Researcher: The target is a PH domain-containing protein from Rhodobacterales, and the binder is a nanobody, numbered sequentially along the chain shown.

Target sequence: MEKFNFIVDVMNNGPIERMESFVHEEFLFFKEYGMQDRGEWLSEIRELVEGDWQFKEPNLVAENEDVLVFNHIVLDDGQKFRVTAVNFSKDGQTWRLSTHRTLIKD

Starting nanobody: QVQLVQSGGGLVQAGGSLRLSCAASVRSFSIYELGWYRQAPGKQRELVADIDSYGDTNYADSGKGRFTISRDNAKNTVYLQMNRLKPEDTAVYYCHAELEAADAYRAWGQGTQVTVSS

This is the structural model for those sequences.
């Protein structure tokens, strides 16, 4: 619960500096067709946090000291997607992140 | 927070040129992936061109060689230069801005009509 609640709160309410201390120096974000390092990822996340980003329907799937899995809803060009985020921890910090989206038909 | 305001469309004869502009209200314009899409009546919205945060461009076959996308990060603006226009280019043109970390977070401009008469 602790990591999930923290991530949702920082992304929705900021300030982004709370996220910066939580993200491991070796952090990588993996996408199907590429990846971002810590600096690239945080630069984009800052733009979202300092803008109007809000998680829609964030839902915890699993959490322990090593892993956090949650999903949330994204709207893209009139279509609804469920995005699943998988986070791995190292030294108490988020170390690896991957996301996968699936179209919501119903 | 992200607002995209388009300008530069209109009516032009075949063979003519237009430049579309899209100004963004964002803090860090340089990190966005930007692009232009178009939608003709009764058709799906299709990619025309995009440009990433590193300046690398990609073009759909329909406009390749005739269309040039560019960005001016100092003015928070993305452009589409369209040359040698054909009646088939008639559509509503939309700019978009995207951040990859948000898993396809997109903002869309209001749309600009381009009409190419024969």
């Amino acid at each position: 619960m602790e990591k999930f609640n923290f991530i949702v709160d920082v992304m929705n309410n900021g300030p982004i500096e709370r996220m910066e201390s939580f993200v491991h120096e070796e952090f990588l974000f993996f996408k199907e067709y590429g990846m971002q390092d810590r600096g690239e990822w945080l630069s984009e996340i800052r733009e979202l946090v300092e803008g109007d980003w809000q998680f829609k329907e964030p839902n915890l799937v699993a959490e322990n000291e090593d892993v956090l899995v949650f999903n949330h809803i994204v709207l893209d060009d009139g279509q609804k997607f469920r995005v699943t985020a998988v986070n791995f921890s190292k030294d108490g910090q988020t170390w690896r992140l991957s996301t996968h989206r699936t179209l919501i038909k119903d | 927070q992200v607002q995209l305001v388009q300008s530069g469309g209109g009516l032009v004869q075949a063979g003519g040129s237009l430049r579309l502009s899209c100004a963004a209200s964002v803090r860090s314009f340089s990190i966005y992936e930007l692009g232009w899409y178009r939608q003709a009546p009764g058709k799906q919205r299709e990619l025309v061109a995009d440009i990433d945060s590193y300046g690398d461009t990609n073009y759909a076959d329909s406009g390749k060689g005739r269309f040039t996308i560019s960005r001016d990060n100092a003015k928070n603006t993305v452009y589409l230069q369209m040359n040698r226009l054909k009646p088939e280019d008639t559509a509503v043109y939309y700019c978009h801005a995207e951040l990859e970390a948000a898993d396809a977070y997109r903002a869309w401009g209001q749309g600009t009509q381009v009409t190419v008469s024969s």

How does the starting design sit?

Modeller: One caution first: every structure and every binding outcome we discuss is calculated by a model, and none is measured. In the predicted complex, CDR1 and the start of CDR3 lie along the target helix that carries E44, E47 and L48. I31 and L99 rest there, Y32 hydrogen-bonds to E47, and R27 forms a salt bridge with E50. Further along CDR3, E100 pairs with the target's K31, A102 and Y105 lie against L48 and W53, and R106 pairs with D76. Y54 in CDR2 reaches E40, while framework residue R45 pairs with D77.

Researcher: Start in CDR1, with the substitution Y32->N. It swaps an aromatic ring for a small polar side chain beside the target's E47.

Modeller: Predicted affinity is far lower, so the starting design remains the best design so far. Y32 both hydrogen-bonds to E47 and lies against it. With N32 the model settles on no pose it trusts, so there are no new contacts to read. Asparagine can still hydrogen-bond, so the likely loss is the ring's bulk.

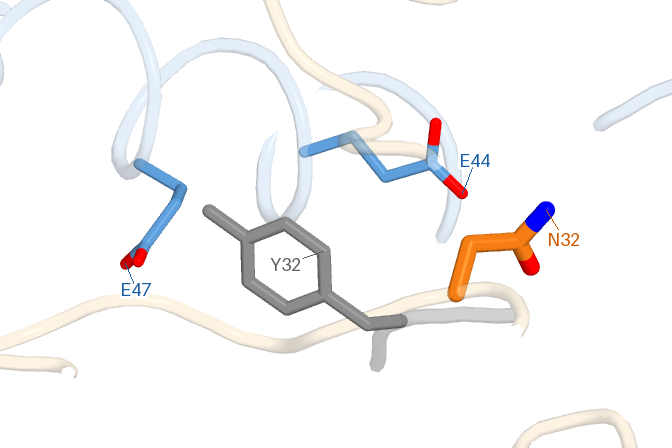
Y32->N laid onto the earlier design's pose, with the old side chain gray, the new one orange and target residues E44 and E47 blue. Throughout, dashed lines are the polar contacts of just the one model drawn; the text goes by what most predictions agree on, which may be fewer bonds.

Researcher: Now CDR3. A102 touches the target's L48 and W53. What does A102->N do?

Modeller: It leaves predicted affinity about where it was, and the variant is not carried forward. N102 turns to W41, touching it and hydrogen-bonding to it, while the binder's A104 picks up W53. Against that, E100 loses its salt bridge with K31. Gains and losses may simply offset each other.

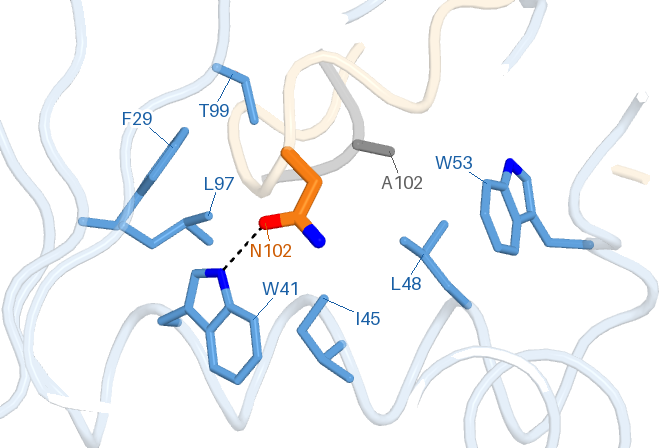
A102->N, with target residues W41, L48 and W53 among those drawn.

Researcher: Next to it is D103, which only grazes the target's V74, V83, T99 and R101. Suppose D103->T removes its charge.

Modeller: That is expected to hurt, and D103 stays. T103 makes fuller contact, with H72 and V83, yet the prediction still drops. The probable reason is charge: aspartate puts a negative group near R101, and threonine cannot.

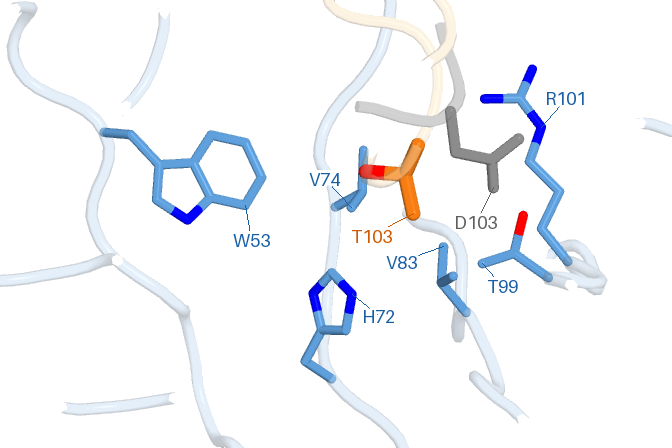
D103->T, with target residues H72, V83 and R101 among those drawn.

Researcher: Back in CDR1, R27 has a salt bridge with E50. R27->M keeps a long side chain but drops the charge.

Modeller: No real change is predicted, so arginine is kept. M27 loses the salt bridge but still rests against E50, and now against E47 too. The hydrogen bond to E47 survives because it comes from the binder's backbone, not from the side chain. This salt bridge seems to add little here.

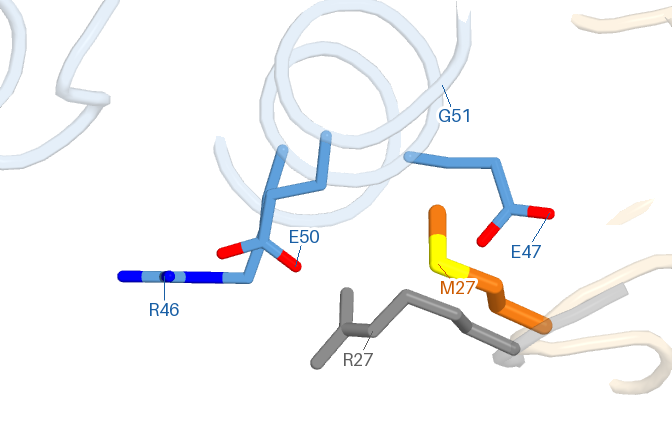
R27->M, with target residues E47 and E50 among those drawn.

Researcher: Late in CDR3, R106 forms a salt bridge with the target's D76. The substitution is R106->I.

Modeller: Predicted affinity is higher, and I106 becomes part of the best design so far. The salt bridge disappears, leaving I106 in plain contact with D76, while A104 gains contact with W53. On paper, losing a charge pair should cost something, so the contacts don't really explain the gain.

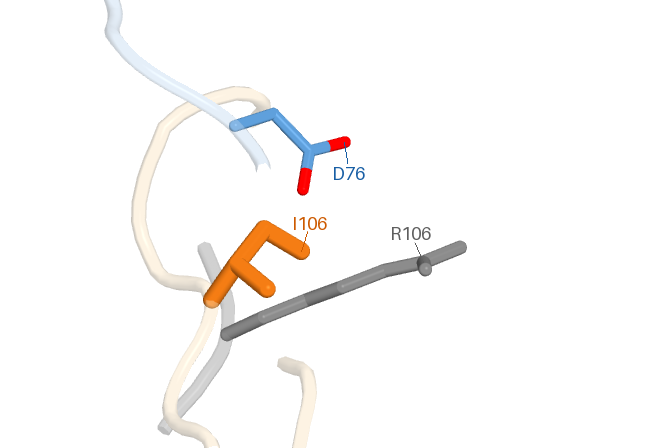
R106->I beside target residue D76.

Researcher: In CDR1, I31 sits against E44 and E47. How does the slightly smaller I31->V fare?

Modeller: About level with the best design so far, which keeps isoleucine. V31 holds on to E47 and trades E44 for S43, and nearby S28 loses a hydrogen bond to E47. Valine is still greasy and close in size, which probably explains why so little changes.

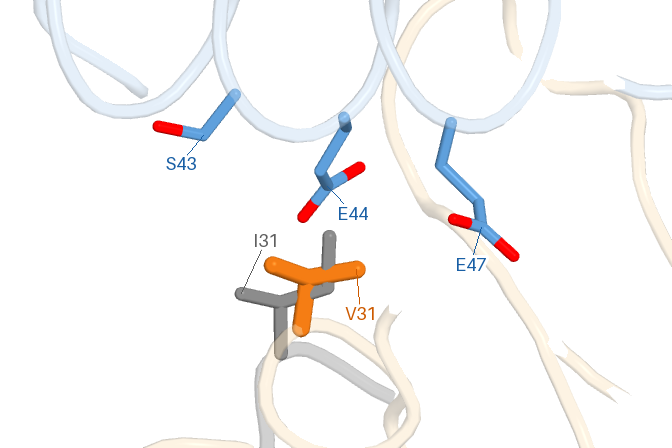
I31->V, with target residues S43, E44 and E47.

Researcher: And in the other direction at the same position, with the much larger I31->W?

Modeller: This variant is expected to hurt badly, and I31 stays. The model no longer finds a placement it is sure of, so no contacts can be compared. Valine was tolerated and tryptophan is not, which suggests that the spot facing E44 and E47 has limited room.

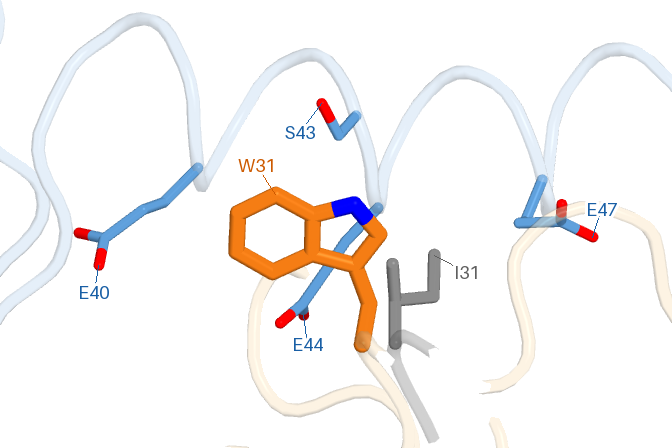
I31->W, with target residues E40, S43, E44 and E47.

Researcher: Return to 106, now isoleucine and touching D76. I106->H brings back a polar side chain.

Modeller: The prediction barely moves, so I106 is retained. H106 keeps the contact with D76 and adds a hydrogen bond to R101, but D103 loses its contact with V83. The new bond brings no visible benefit, perhaps because of that loss next door.

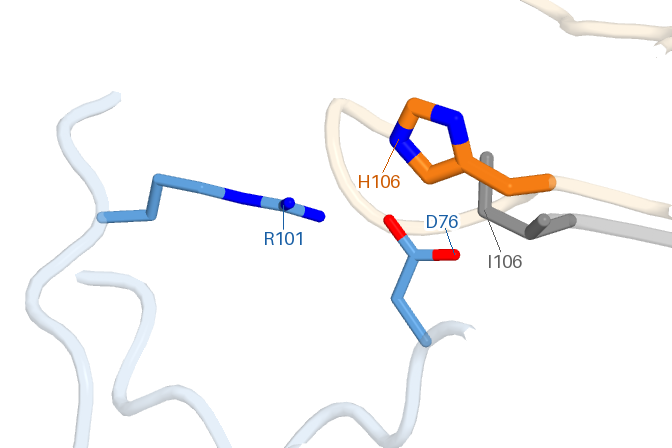
I106->H, with target residues D76 and R101.

Researcher: L99 lies against E44, E47 and L48. With two acids there, L99->K offers them a positive charge.

Modeller: Predicted affinity falls sharply, and leucine stays. The model has no dependable pose for K99. The attraction to E44 and E47 evidently doesn't make up for the loss of a greasy side chain, which is probably what this position needs.

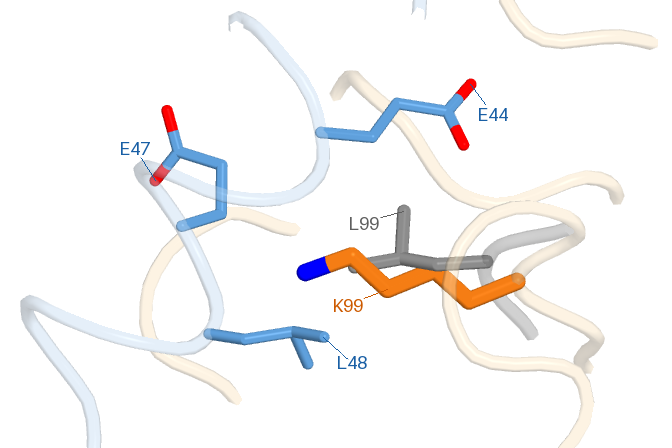
L99->K, with target residues E44, E47 and L48.

Researcher: Then L99->H, which is less strongly charged and has a ring.

Modeller: That is also far worse by prediction, and again the pose cannot be trusted. L99 remains. Lysine and histidine differ in shape and charge but are both polar, so their shared failure fits the idea that this site wants a greasy residue.

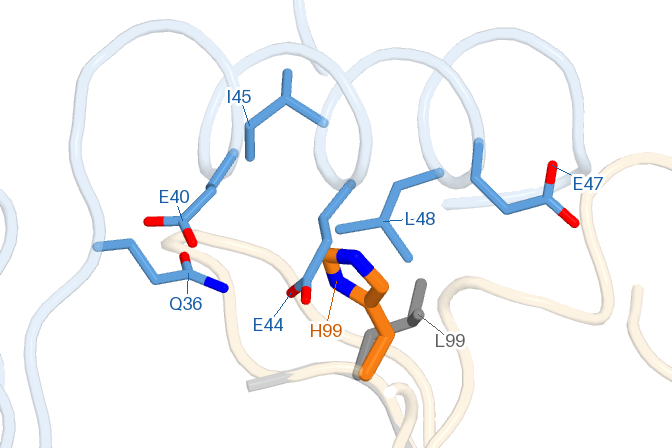
L99->H laid onto the earlier design's pose, with target residues E44, E47 and L48 among those drawn.

Researcher: A102 now touches only W53. What follows from A102->Y, a far larger, aromatic side chain?

Modeller: Predicted affinity is higher, and Y102 is carried forward. It reaches M11, W41, I45, W53, F55 and F70, and its backbone hydrogen-bonds to H72. R27 also gains a salt bridge with E47, though A101 lets go of I45 and S28 loses its backbone bond to E47. The likely source of the gain is a large aromatic surface set among greasy and aromatic target residues.

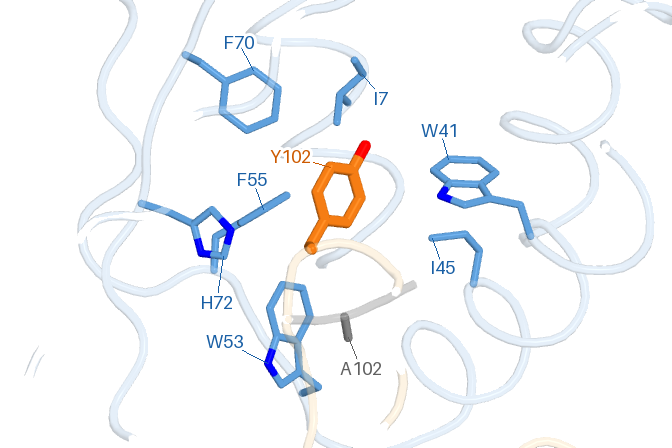
A102->Y, with target residues W41, I45, W53, F55, F70 and H72 among those drawn.

Researcher: S53 in CDR2 has no steady contact with the target. S53->R makes it long and positive, near the target's E40.

Modeller: The variant is expected to help, and R53 joins the best design so far. Its side chain hydrogen-bonds to S43 and to the backbone of E40, and also lies against E40. The binder's E33 gives up a salt bridge with K31 in exchange. A plausible reason is that a long side chain makes contacts where serine made none.

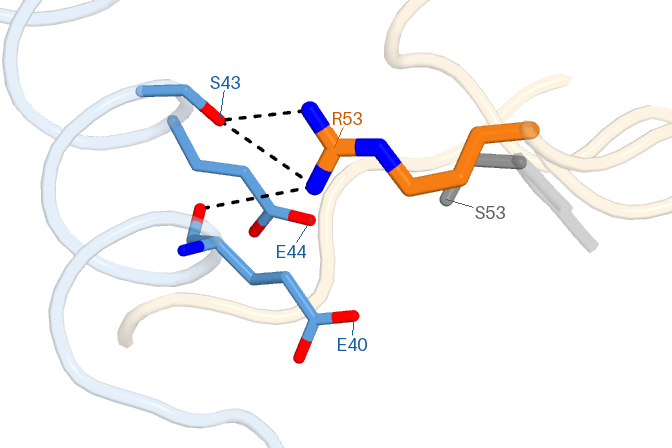
S53->R, with target residues E40, S43 and E44.

Researcher: D103 now has salt bridges with K31 and R101 and touches V83. D103->E keeps the charge but lengthens the side chain.

Modeller: Predicted affinity is essentially unchanged, so aspartate is kept. E103 holds the salt bridge with R101 and the contact with V83, and adds a hydrogen bond to T99, but it loses K31. With the acid preserved, the extra length seems to matter little.

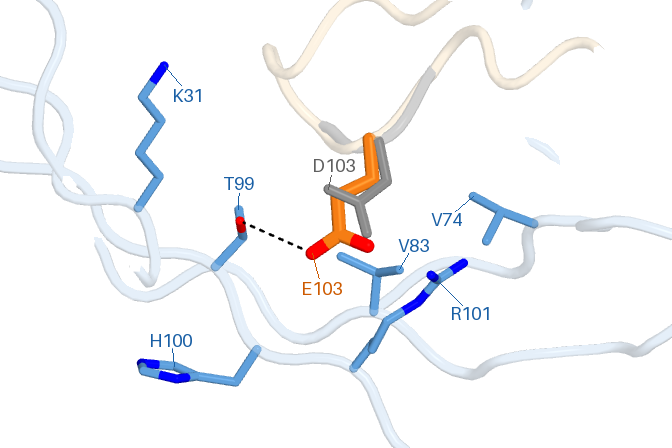
D103->E, with target residues K31, V83, T99 and R101 among those drawn.

Researcher: Y105 rests on L48 and W53. What about Y105->R?

Modeller: It comes out roughly even, and Y105 stays. R105 keeps L48 but loses W53. The ring's contact with W53 therefore seems to count for little, at least in this version of the design.

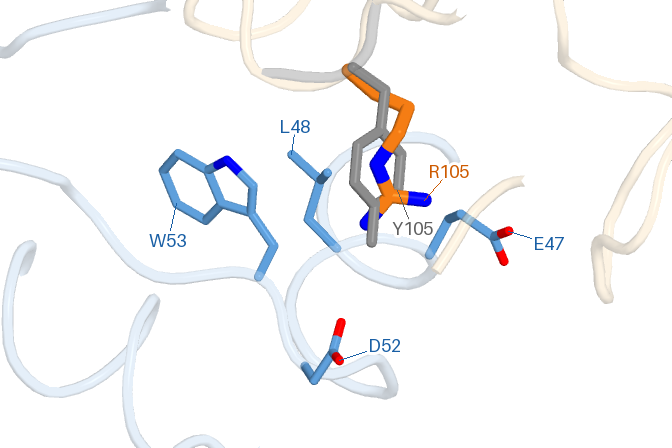
Y105->R, with target residues L48 and W53 among those drawn.

Researcher: A104 touches L48 and W53, and its backbone hydrogen-bonds to W53. A104->G removes the only side-chain carbon.

Modeller: Predicted affinity is higher, and G104 is carried forward. The residue itself now only brushes L48 and W53, and its backbone bond is gone. Its neighbours gain instead: Y102 contacts W53, while Y105 contacts E47 and its side chain hydrogen-bonds to the backbone of D52. Glycine is smaller and more flexible, which may let those two tyrosines settle better.

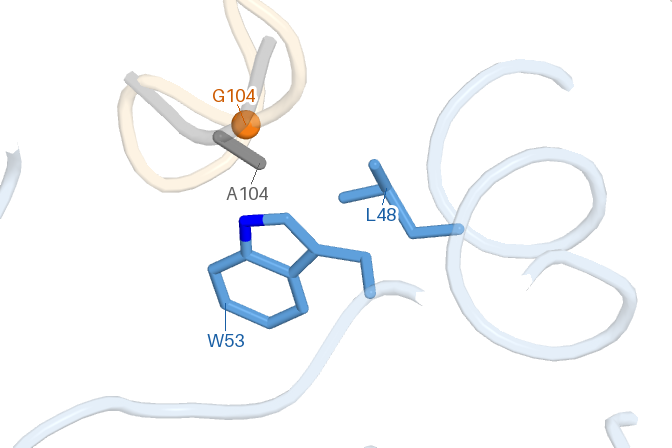
A104->G, with target residues L48 and W53.

Researcher: Try D103 again in this new setting. D103->S is small, polar and uncharged.

Modeller: That is predicted to be worse, so D103 holds its place. S103 still touches V83 but loses both salt bridges, to K31 and R101, as well as V74. Y102 drops W53 and Y105 loses its contacts with E47 and D52, while R53 gains a salt bridge with E44. Threonine also failed and glutamate did not, so the missing negative charge is the likeliest cause.

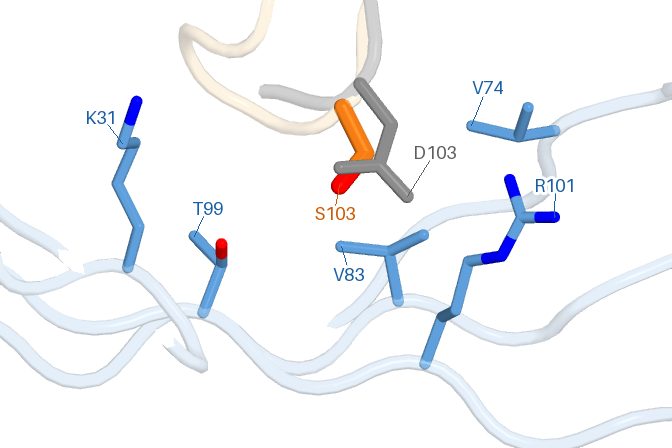
D103->S, with target residues K31, V74, V83 and R101 among those drawn.

Researcher: I31 touches S43, E44 and E47. Does I31->S, small and polar, hold up there?

Modeller: No, it is expected to hurt, and isoleucine stays. S31 only skims S43 and E44 and no longer reaches E47. R53 gains a salt bridge with E44, but the prediction still drops. Serine probably offers too little greasy surface, whereas valine offered enough.

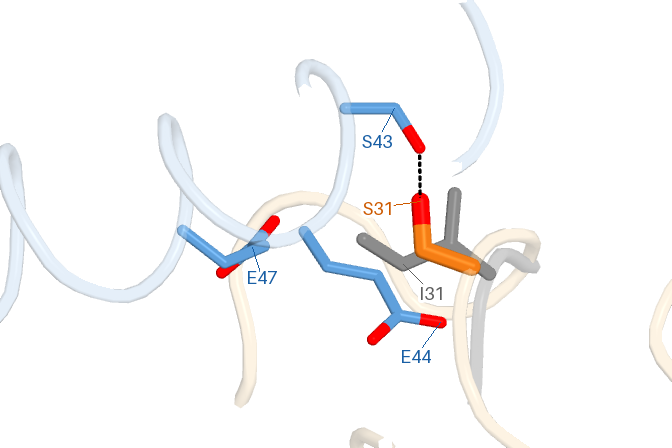
I31->S, with target residues S43, E44 and E47.

Researcher: Y102->S takes the large ring away again. What is left?

Modeller: Mostly W53, and predicted affinity is lower, so Y102 is retained. S102 gives up M11, W41, I45, F55 and F70, along with the backbone hydrogen bond to H72. R53 again pairs with E44, and I31 loses S43. This mirrors the gain from A102->Y and supports the view that the big aromatic side chain matters here.

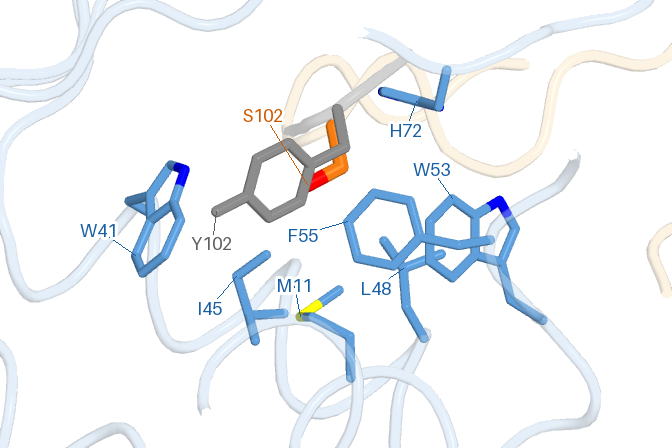
Y102->S, with target residues M11, W41, I45, W53, F55 and H72 among those drawn.

Researcher: Y105 now contacts E47, L48 and W53 and hydrogen-bonds to D52 and W53. Y105->I would remove the ring and its hydroxyl.

Modeller: The forecast is about the same, and tyrosine is kept. I105 touches only L48. R27 loses its salt bridge with E50, S28 its backbone bond to E47, and L99 its contact with L48. So much lost contact for so little change is not something the contacts explain, but arginine was tolerated here too.

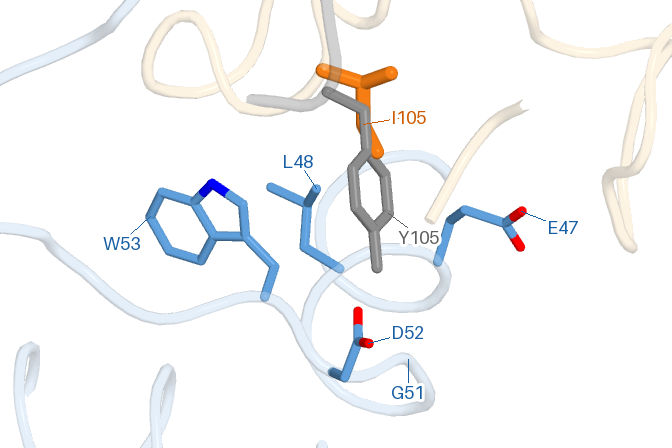
Y105->I, with target residues E47, L48, D52 and W53 among those drawn.

Researcher: Which design ends up on top, then?

Modeller: The one carrying R106->I, A102->Y, S53->R and A104->G. It is predicted to be far better than the start, and its modelled interface is confident.

Final nanobody: QVQLVQSGGGLVQAGGSLRLSCAASVRSFSIYELGWYRQAPGKQRELVADIDRYGDTNYADSGKGRFTISRDNAKNTVYLQMNRLKPEDTAVYYCHAELEAYDGYIAWGQGTQVTVSS

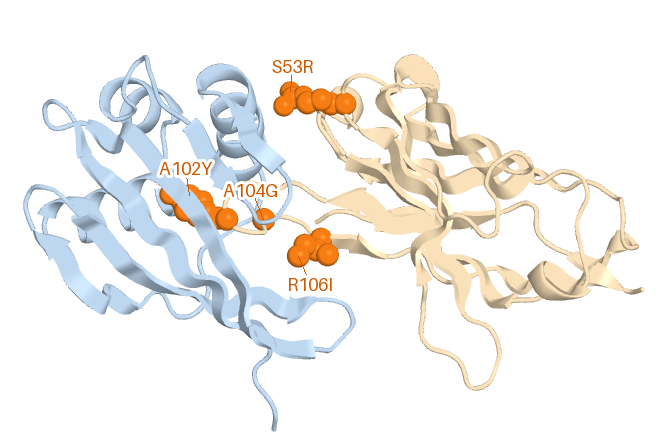
The whole final complex, with the target pale blue, the binder pale orange, and the side chains that differ from the start shown as orange spheres.

Researcher: What does this target want from a binder?

Modeller: The predictions favor a greasy anchor on the helix with E44, E47 and L48. Position 99 should stay leucine, since both polar replacements fail badly. Position 31 wants a mid-sized greasy side chain: isoleucine or valine, not serine, and certainly not tryptophan. Y32 belongs beside E47, though only asparagine was tried against it.

Researcher: And the rest of CDR3?

Modeller: Position 102 favors a large aromatic residue among W41, I45, W53, F55 and F70. Position 103 needs a negative charge near K31 and R101; aspartate and glutamate both serve, while threonine and serine do not. Glycine is favored at 104, perhaps because it gives the neighbouring tyrosines room, but that rests on one variant.

Researcher: Where is there freedom, and where is the doubt?

Modeller: Positions 27 and 105 tolerate quite different side chains, so they are reasonable places to change for other reasons. At 106, isoleucine beats arginine and histidine matches isoleucine, so a salt bridge with D76 isn't required, though why remains unclear. In CDR2, a long, positive residue at 53 is favored near E40 and S43, again from a single variant. The things to avoid are polar groups at 99, an oversized ring at 31 and loss of the acid at 103. More broadly, a new charge pair or hydrogen bond doesn't guarantee a better prediction if it costs a well-placed greasy contact.